# Designing a minibinder against a DUF4426 domain-containing protein

The binder covers a β-sheet face of a DUF4426 domain-containing protein from Gammaproteobacteria, along with an adjoining helical stretch and nearby loops. It is a 68-residue minibinder that meets the target mainly through five strands.

Target sequence: MSKFFLVNLIASIMLFSLPSQAEQKAQLGNYEVHYVAFNSTFIPAEVAKIYGLQRSRYNGLINITVLDSKSANKTPVAVNISGTARNLIGNQKNLEFKEIREGESIYYIAELRHSNEETFRFKLTIDDGKSQQLLEFQQKFYVD

Starting binder: DDNVEVTYIQQGDQLPVFVKKGDNKYLFIIADDEEPDEDGYYLANAFIFTYEDGEIKMKATIARVKLQ

Modelled complex:
Amino acid sequence: MSKFFLVNLIASIMLFSLPSQAEQKAQLGNYEVHYVAFNSTFIPAEVAKIYGLQRSRYNGLINITVLDSKSANKTPVAVNISGTARNLIGNQKNLEFKEIREGESIYYIAELRHSNEETFRFKLTIDDGKSQQLLEFQQKFYVD
Amino acid sequence: DDNVEVTYIQQGDQLPVFVKKGDNKYLFIIADDEEPDEDGYYLANAFIFTYEDGEIKMKATIARVKLQ
Repeated sequence: MSKFFLVNLIASIMLFSLPSQAEQKAQLGNYEVHYVAFNSTFIPAEVAKIYGLQRSRYNGLINITVLDSKSANKTPVAVNISGTARNLIGNQKNLEFKEIREGESIYYIAELRHSNEETFRFKLTIDDGKSQQLLEFQQKFYVD
Repeated sequence: DDNVEVTYIQQGDQLPVFVKKGDNKYLFIIADDEEPDEDGYYLANAFIFTYEDGEIKMKATIARVKLQ
């Protein structure tokens, strides 16, 4: 009876290891969600003032943009975003996202106080009124 | 000539790219491990700072950018 040559190799194992670097995009349901967390000092001081953001070497910003991946132009979608940031020691902070609309741009910004080289794990719920999607990512912040 | 100023400093797992062209300013944030597409463009979270009606505005979008 046969043999089976299998094959096998499977083993090719492509088990890809997870990326070791931060990612900035996730596909969540029908949405393409772009996320980035960065130092508030990256934006101009007059912009921070107009948008009510504290520009400080100890203050970070988290920006979320949700796009309808099913639309031809990937149009921005208004959602409710809530969630937390937990550092590696286990301290957790609640995030308050502000919706900003400028022209056709719709995006969400939250602020986060941080220390030098402090890493946070984010757990965010994106709710479009019909379903909820969970977004998780990690970002290390620096105090320059 | 158009004065275009570009500055970037690697910061951890991010590459923030600051661009000033005339009165407009741009911030492109590129992940450290982002690879360019076949035409050399990098996917970035983009922030655009422009004056509209005498007031500075910040727009956030997604852009493909080519680095020199």

All structures and outcomes here come from computational prediction, not from measurement. Each step applies its replacements, always on the binder, to the best design so far and is compared with that design.

## 1. I56V/K57T

On binder strand 5, I56 rests against target helix residues E46 and V47, while K57 only grazes target Y51 and E102. Predicted affinity is higher, and both replacements are carried forward.

The pose shifts, V56 sits against target V47 and I50, and binder K25 gains a salt bridge to target E46. T57 remains peripheral. The smaller valine may fit the helix better, but its effect cannot be separated from the threonine's.

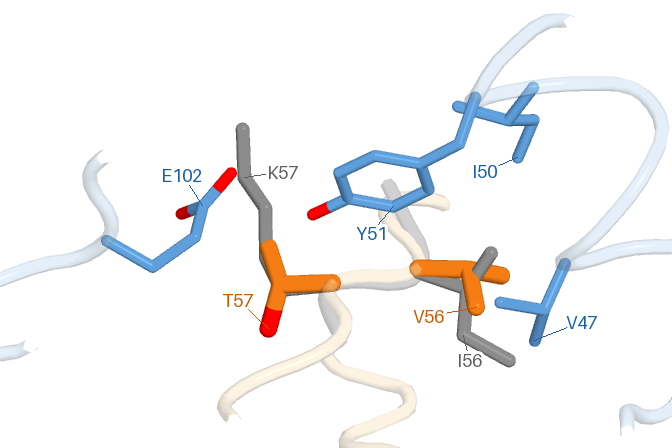
I56V/K57T near target V47, I50, Y51 and E102, with the old binder laid onto the new pose, old side chains gray, new ones orange and target residues blue. Here and below, any dashes link polar atoms that lie close in one sampled model; some don't hold up in repeat predictions, and the text doesn't count them.

## 2. K25N/A44V/K59R

Binder K25, on strand 3, makes that salt bridge, A44 on strand 4 brushes target Q24, and K59 on strand 5 lies against target S105. The set is predicted to be deleterious and is dropped.

In a shifted pose, R59 adds contact with target E102, but neither N25 nor V44 holds a steady contact. Neutral asparagine cannot form a salt bridge, which may account for the loss.

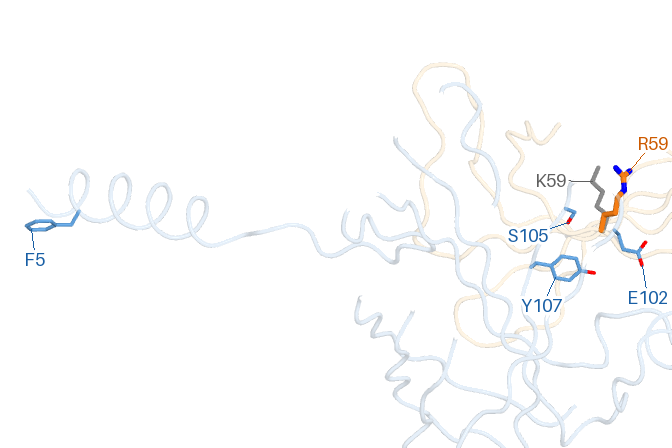
K59R with target E102, S105 and Y107.

## 3. A31N/E34Q/I62F

Binder A31, on strand 3, touches target Q24, loop residue E34 has no stable partner, and I62 on strand 5 meets target H34. Together the replacements are predicted to be beneficial, and all three are kept.

The binder repositions. N31 stays on target Q24, Q34 reaches target A22 and E23, and F62 spans target H34 and L67. Removing a negative charge near target E23 and covering more of the sheet with a ring could both contribute.

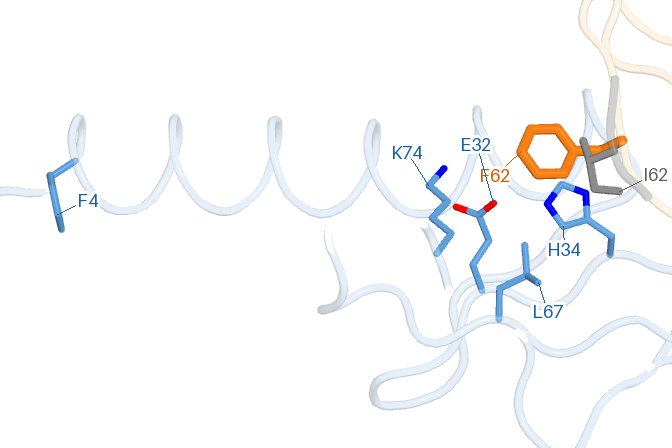
I62F with target H34 and L67.

## 4. L27F/I29M/L43V

On binder strand 3, L27 contacts target F42, and I29 contacts target V36, F38 and F42. L43, on strand 4, covers target E23, K25 and H34. Predicted affinity is lower, so the set is discarded.

The pose moves, with F27 adding target F38 and M29 keeping the isoleucine's partners. V43, however, loses all three of the leucine's, and binder R64 loses a salt bridge to target E23. Valine is probably too short for this patch.

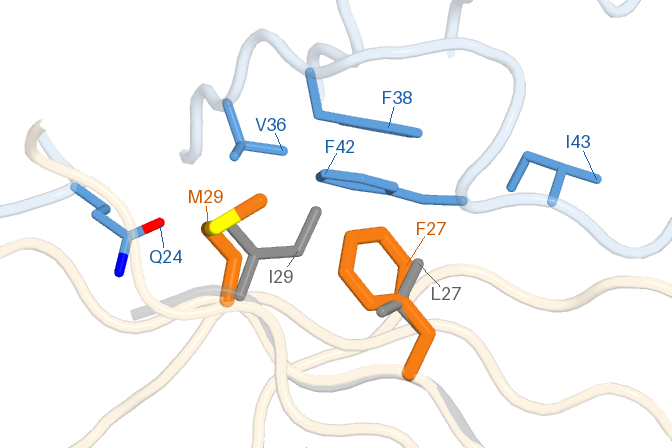
I29M and L27F with target V36, F38 and F42.

## 5. P16I/L43F

Binder P16, on strand 2, lies against target F42, and L43 against target E23, K25 and H34. This pair is predicted to be helpful and joins the best design so far.

Both new residues keep those partners. Binder I9 now reaches target F42, and binder N45 hydrogen-bonds to the backbone of target Q24, though binder D13 loses its bond to target Q139. Isoleucine suits a strand better than proline, and phenylalanine offers a broader surface, so either may be responsible.

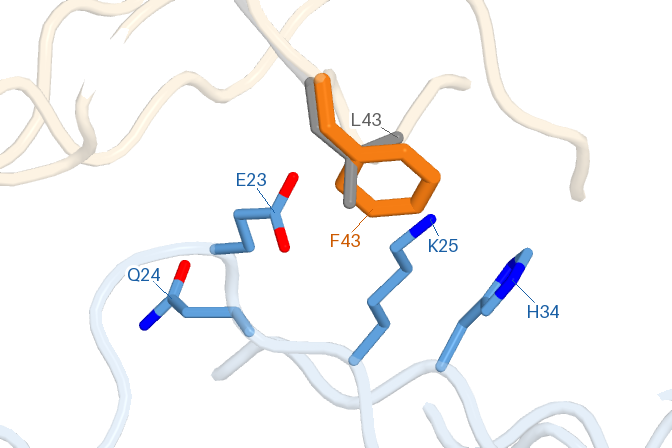
L43F with target E23, K25 and H34.

## 6. Q11L/L27S

Binder Q11, on strand 1, hydrogen-bonds to target N39 and touches target Y142, while L27 leans on target F42. Predicted affinity is much lower, and neither replacement is kept.

L11 contacts target N39, F42, Y142 and D144 without the hydrogen bond, and S27 scarcely reaches target F42. Binder I9 also leaves that ring, and the salt bridge to target E46 disappears. Thinner hydrophobic cover around target F42 is a likely cost.

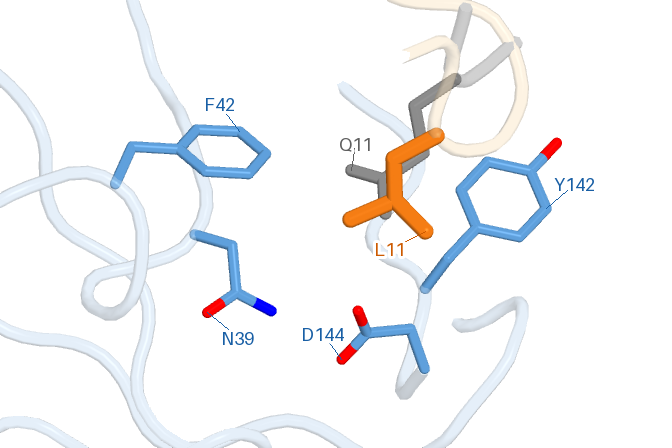
Q11L with target N39, F42, Y142 and D144.

## 7. F18G/N31D/A60Y

Binder F18, on strand 2, touches target F42. N31 hydrogen-bonds to the backbone of target A22, and A60 on strand 5 bonds backbone to backbone with target S105 beside target Y107. The combination is predicted to be harmful and is set aside.

Y60 adds target N63 and T65 in an altered pose, but G18 loses contact and D31 loses the hydrogen bond. Glycine tends to destabilize strands, and aspartate brings a negative charge near target E23, so both are suspects.

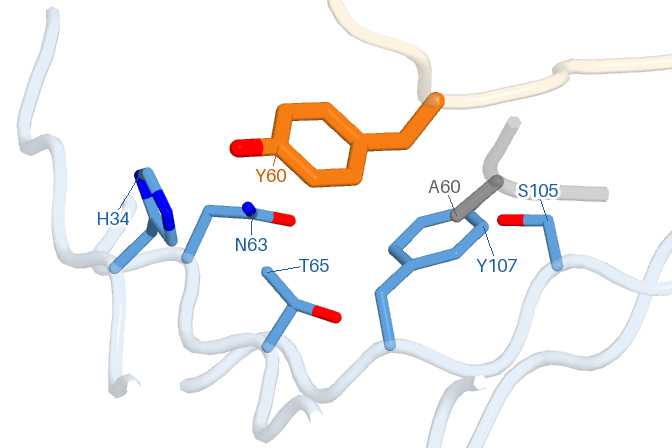
A60Y with target N63, T65, S105 and Y107.

## 8. Q14R/F62I

Binder Q14, on strand 2, hydrogen-bonds to target Q139 and the backbone of target A37. F62 covers target H34 and L67. Predicted affinity is lower with this pair, which is not retained.

R14 preserves both bonds, whereas I62 no longer reaches target L67. The pose also shifts, costing contacts with target E23, Q24 and K25. This fits a preference for the ring at binder position 62, although arginine may share the blame.

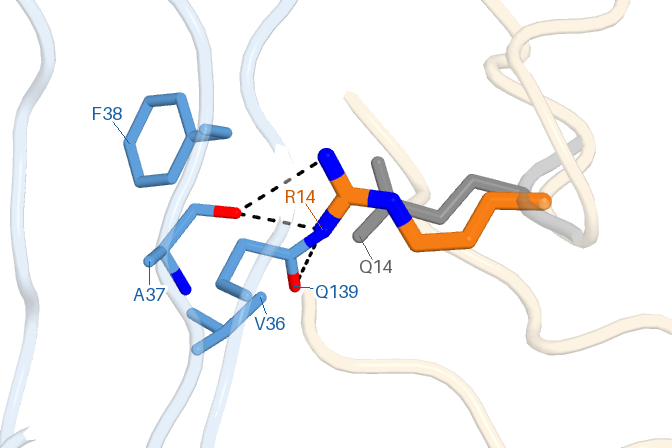
Q14R with target A37 and Q139, the old binder laid onto the new pose.

## 9. I29E/F47I

Binder I29 sits on target V36 and F38, and F47, on strand 4, on target F38 and N63. The pair is predicted to be strongly deleterious and is rejected.

No reliable pose emerges, so new contacts cannot be assigned. Burying a charge against hydrophobic residues while removing a neighbouring ring plausibly disrupts the centre of the interface.

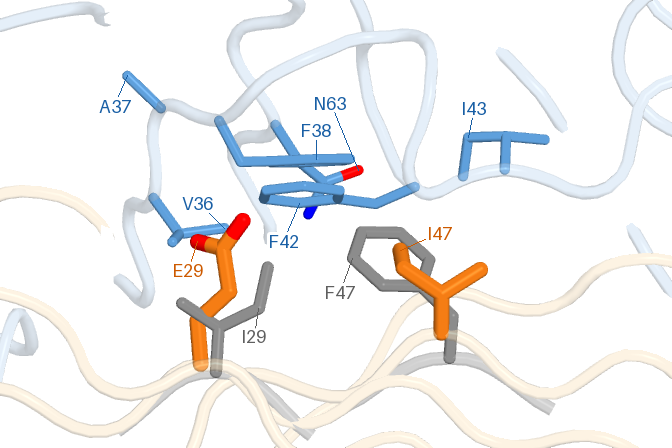
F47I and I29E near target V36, F38 and N63, with the variant laid onto the earlier design's pose.

## 10. V56A/M58F

Binder V56 contacts target V47 and I50. M58, also on strand 5, touches target V47 and Y51, and its backbone hydrogen-bonds to target Y51 and Y107. These replacements are predicted to be harmful and are left behind.

F58 keeps the bonds and adds packing against target I43, Y107 and I109, but A56 only skims the helix. Binder Q11 loses its hydrogen bond and binder K25 its salt bridge. Alanine may be too small, or the rigid ring may fit less well than flexible methionine.

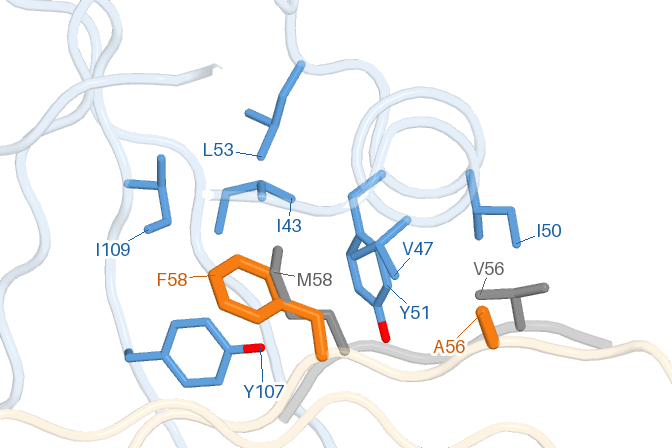
M58F and V56A with target I43, V47, I50, Y51, Y107 and I109.

## 11. L27A/F47L/R64K

Binder L27 touches target F42, F47 touches target F38 and N63, and R64 on strand 5 lies near the like charge of target K25. Predicted affinity is lower, and the best design so far stands.

K64 is clear of that charge, but A27 hardly meets target F42 and L47 retains only target F38. Shrinking two hydrophobic side chains probably outweighs any relief from repulsion.

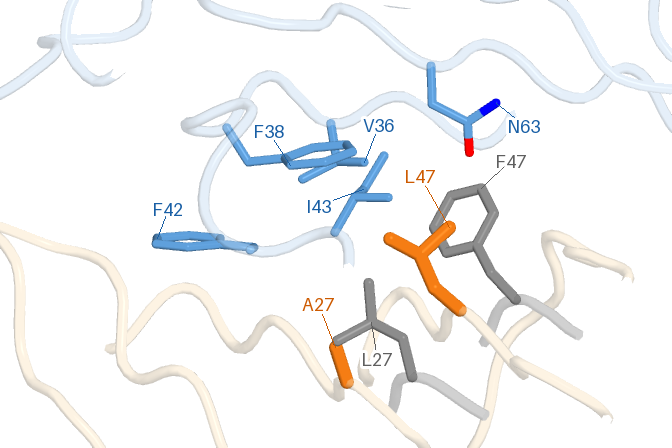
F47L and L27A with target F38, F42 and N63.

## 12. Q11F/Q14K/F43L

Binder Q11 bonds to target N39, Q14 bonds to target A37 and Q139, and F43 covers target E23, K25 and H34. The trio is predicted to be deleterious and goes no further.

F11 nestles among target F38, F42, F141 and Y142 but cannot bond to target N39. K14 loses the bond to target A37, L43 loses target E23, and binder N45 releases target Q24. These scattered losses may outweigh the added aromatic packing.

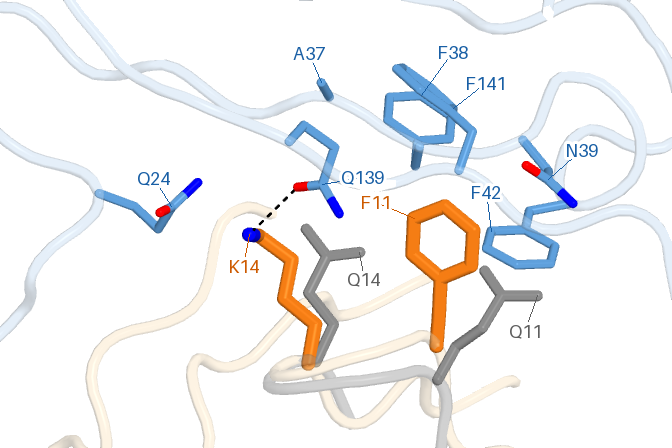
Q11F and Q14K with target A37, N39, F42 and Q139, the old binder laid onto the new pose.

## 13. Q11E/F18L

Binder Q11 contacts target N39 and Y142, and F18 contacts target F42. The pair is predicted to be neutral, so the best design so far is unchanged.

E11 gives up the hydrogen bond and approaches the like charge of target D144, but touches target F42 and Y142. L18 makes only marginal contact, while binder L27 gains target F38. Neither the bond nor the ring appears essential, perhaps because new packing compensates.

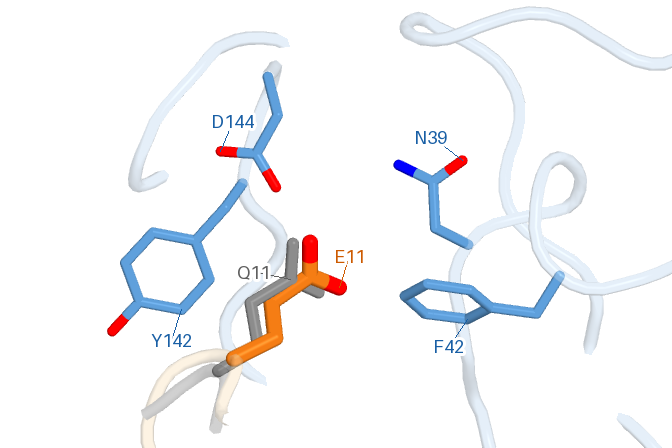
Q11E with target N39, F42, Y142 and D144.

## 14. Q11F/I29N

Binder Q11 bonds to target N39 beside target Y142, and I29 lies across target V36 and F38. Predicted affinity is lower, and the pair is dropped.

F11 contacts target N39, F42 and Y142, while N29 keeps only target V36. A polar residue on this hydrophobic patch is a likely cause, though phenylalanine at binder position 11 has now featured in two setbacks.

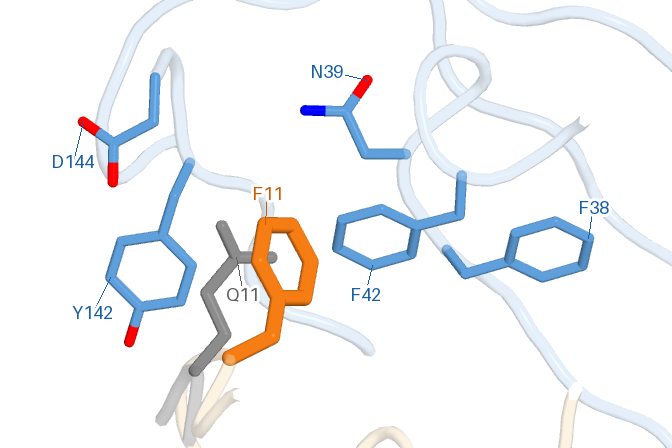
Q11F with target N39, F42 and Y142.

## 15. I16G/M58F

Binder I16 rests on target F42, and M58 on target V47 and Y51. This pair is predicted to be very harmful and is discarded.

G16 all but loses target F42, while F58 again keeps the backbone bonds and reaches target I43 and I109. The drop is larger than in step 10, which shares M58F, suggesting that glycine costs both packing and strand stability.

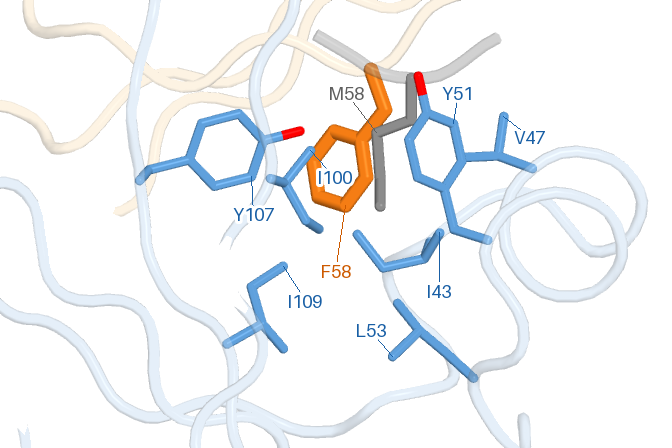
M58F with target I43, V47, Y51, Y107 and I109.

## 16. F43R/N45Y

On binder strand 4, F43 covers target E23, K25 and H34, while N45 touches target V36 and bonds to the backbone of target Q24. The replacements are predicted to be deleterious and are not adopted.

In a shifted pose, Y45 trades that bond for bonds to target N63 and T65 and spreads over target H34, Y35 and V36. R43 loses the ring's packing and puts a positive charge near target K25, which may outweigh those gains.

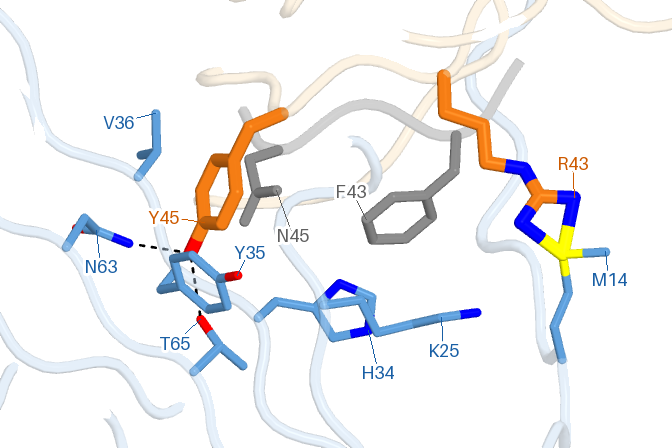
N45Y and F43R with target K25, H34, V36, N63 and T65.

## The final design

The best design overall comes from step 5 and carries P16I/A31N/E34Q/L43F/I56V/K57T/I62F. Its predicted affinity is far higher than the starting binder's, and its interface is modelled with confidence.

Final binder: DDNVEVTYIQQGDQLIVFVKKGDNKYLFIINDDQEPDEDGYYFANAFIFTYEDGEVTMKATFARVKLQ

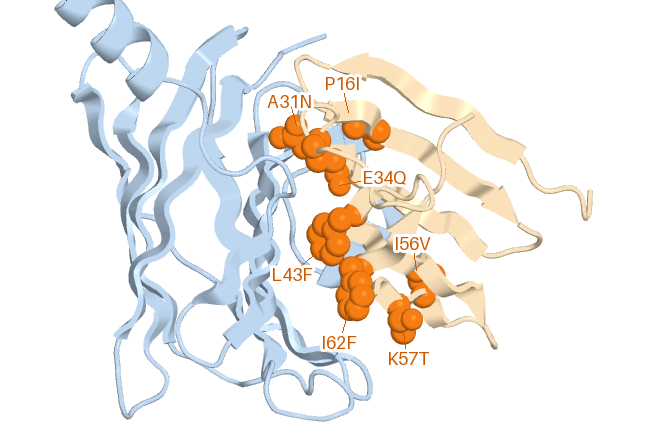
The whole final complex, with the target pale blue, the binder pale orange and side chains that differ from the start as orange spheres.

## What this target wants from a binder

Replacements always came in groups, so preferences at single positions are inferences. The predictions favor a hydrophobic centre, with binder I29 and F47 over target V36 and F38, and binder I16 and L27 against target F42. They also favor aromatic rings at binder positions 43 and 62, on either side of target H34.

At the target helix, the favored arrangement has valine at binder position 56, methionine at 58 and binder K25 paired with target E46. The backbone of binder strand 5 bonds to target Y51, S105 and Y107. Neutral amides suit the rim, with binder Q14 at target A37 and Q139, and binder N31, Q34 and N45 along target A22 to Q24.

The predictions argue against glycine in the strands, small residues at binder position 27, polar or charged ones at 29, and arginine at 43. Extra contacts are no guarantee, since variants with large hydrophobic residues at binder position 11 or phenylalanine at 58 touch more of the target yet consistently have lower predicted affinity.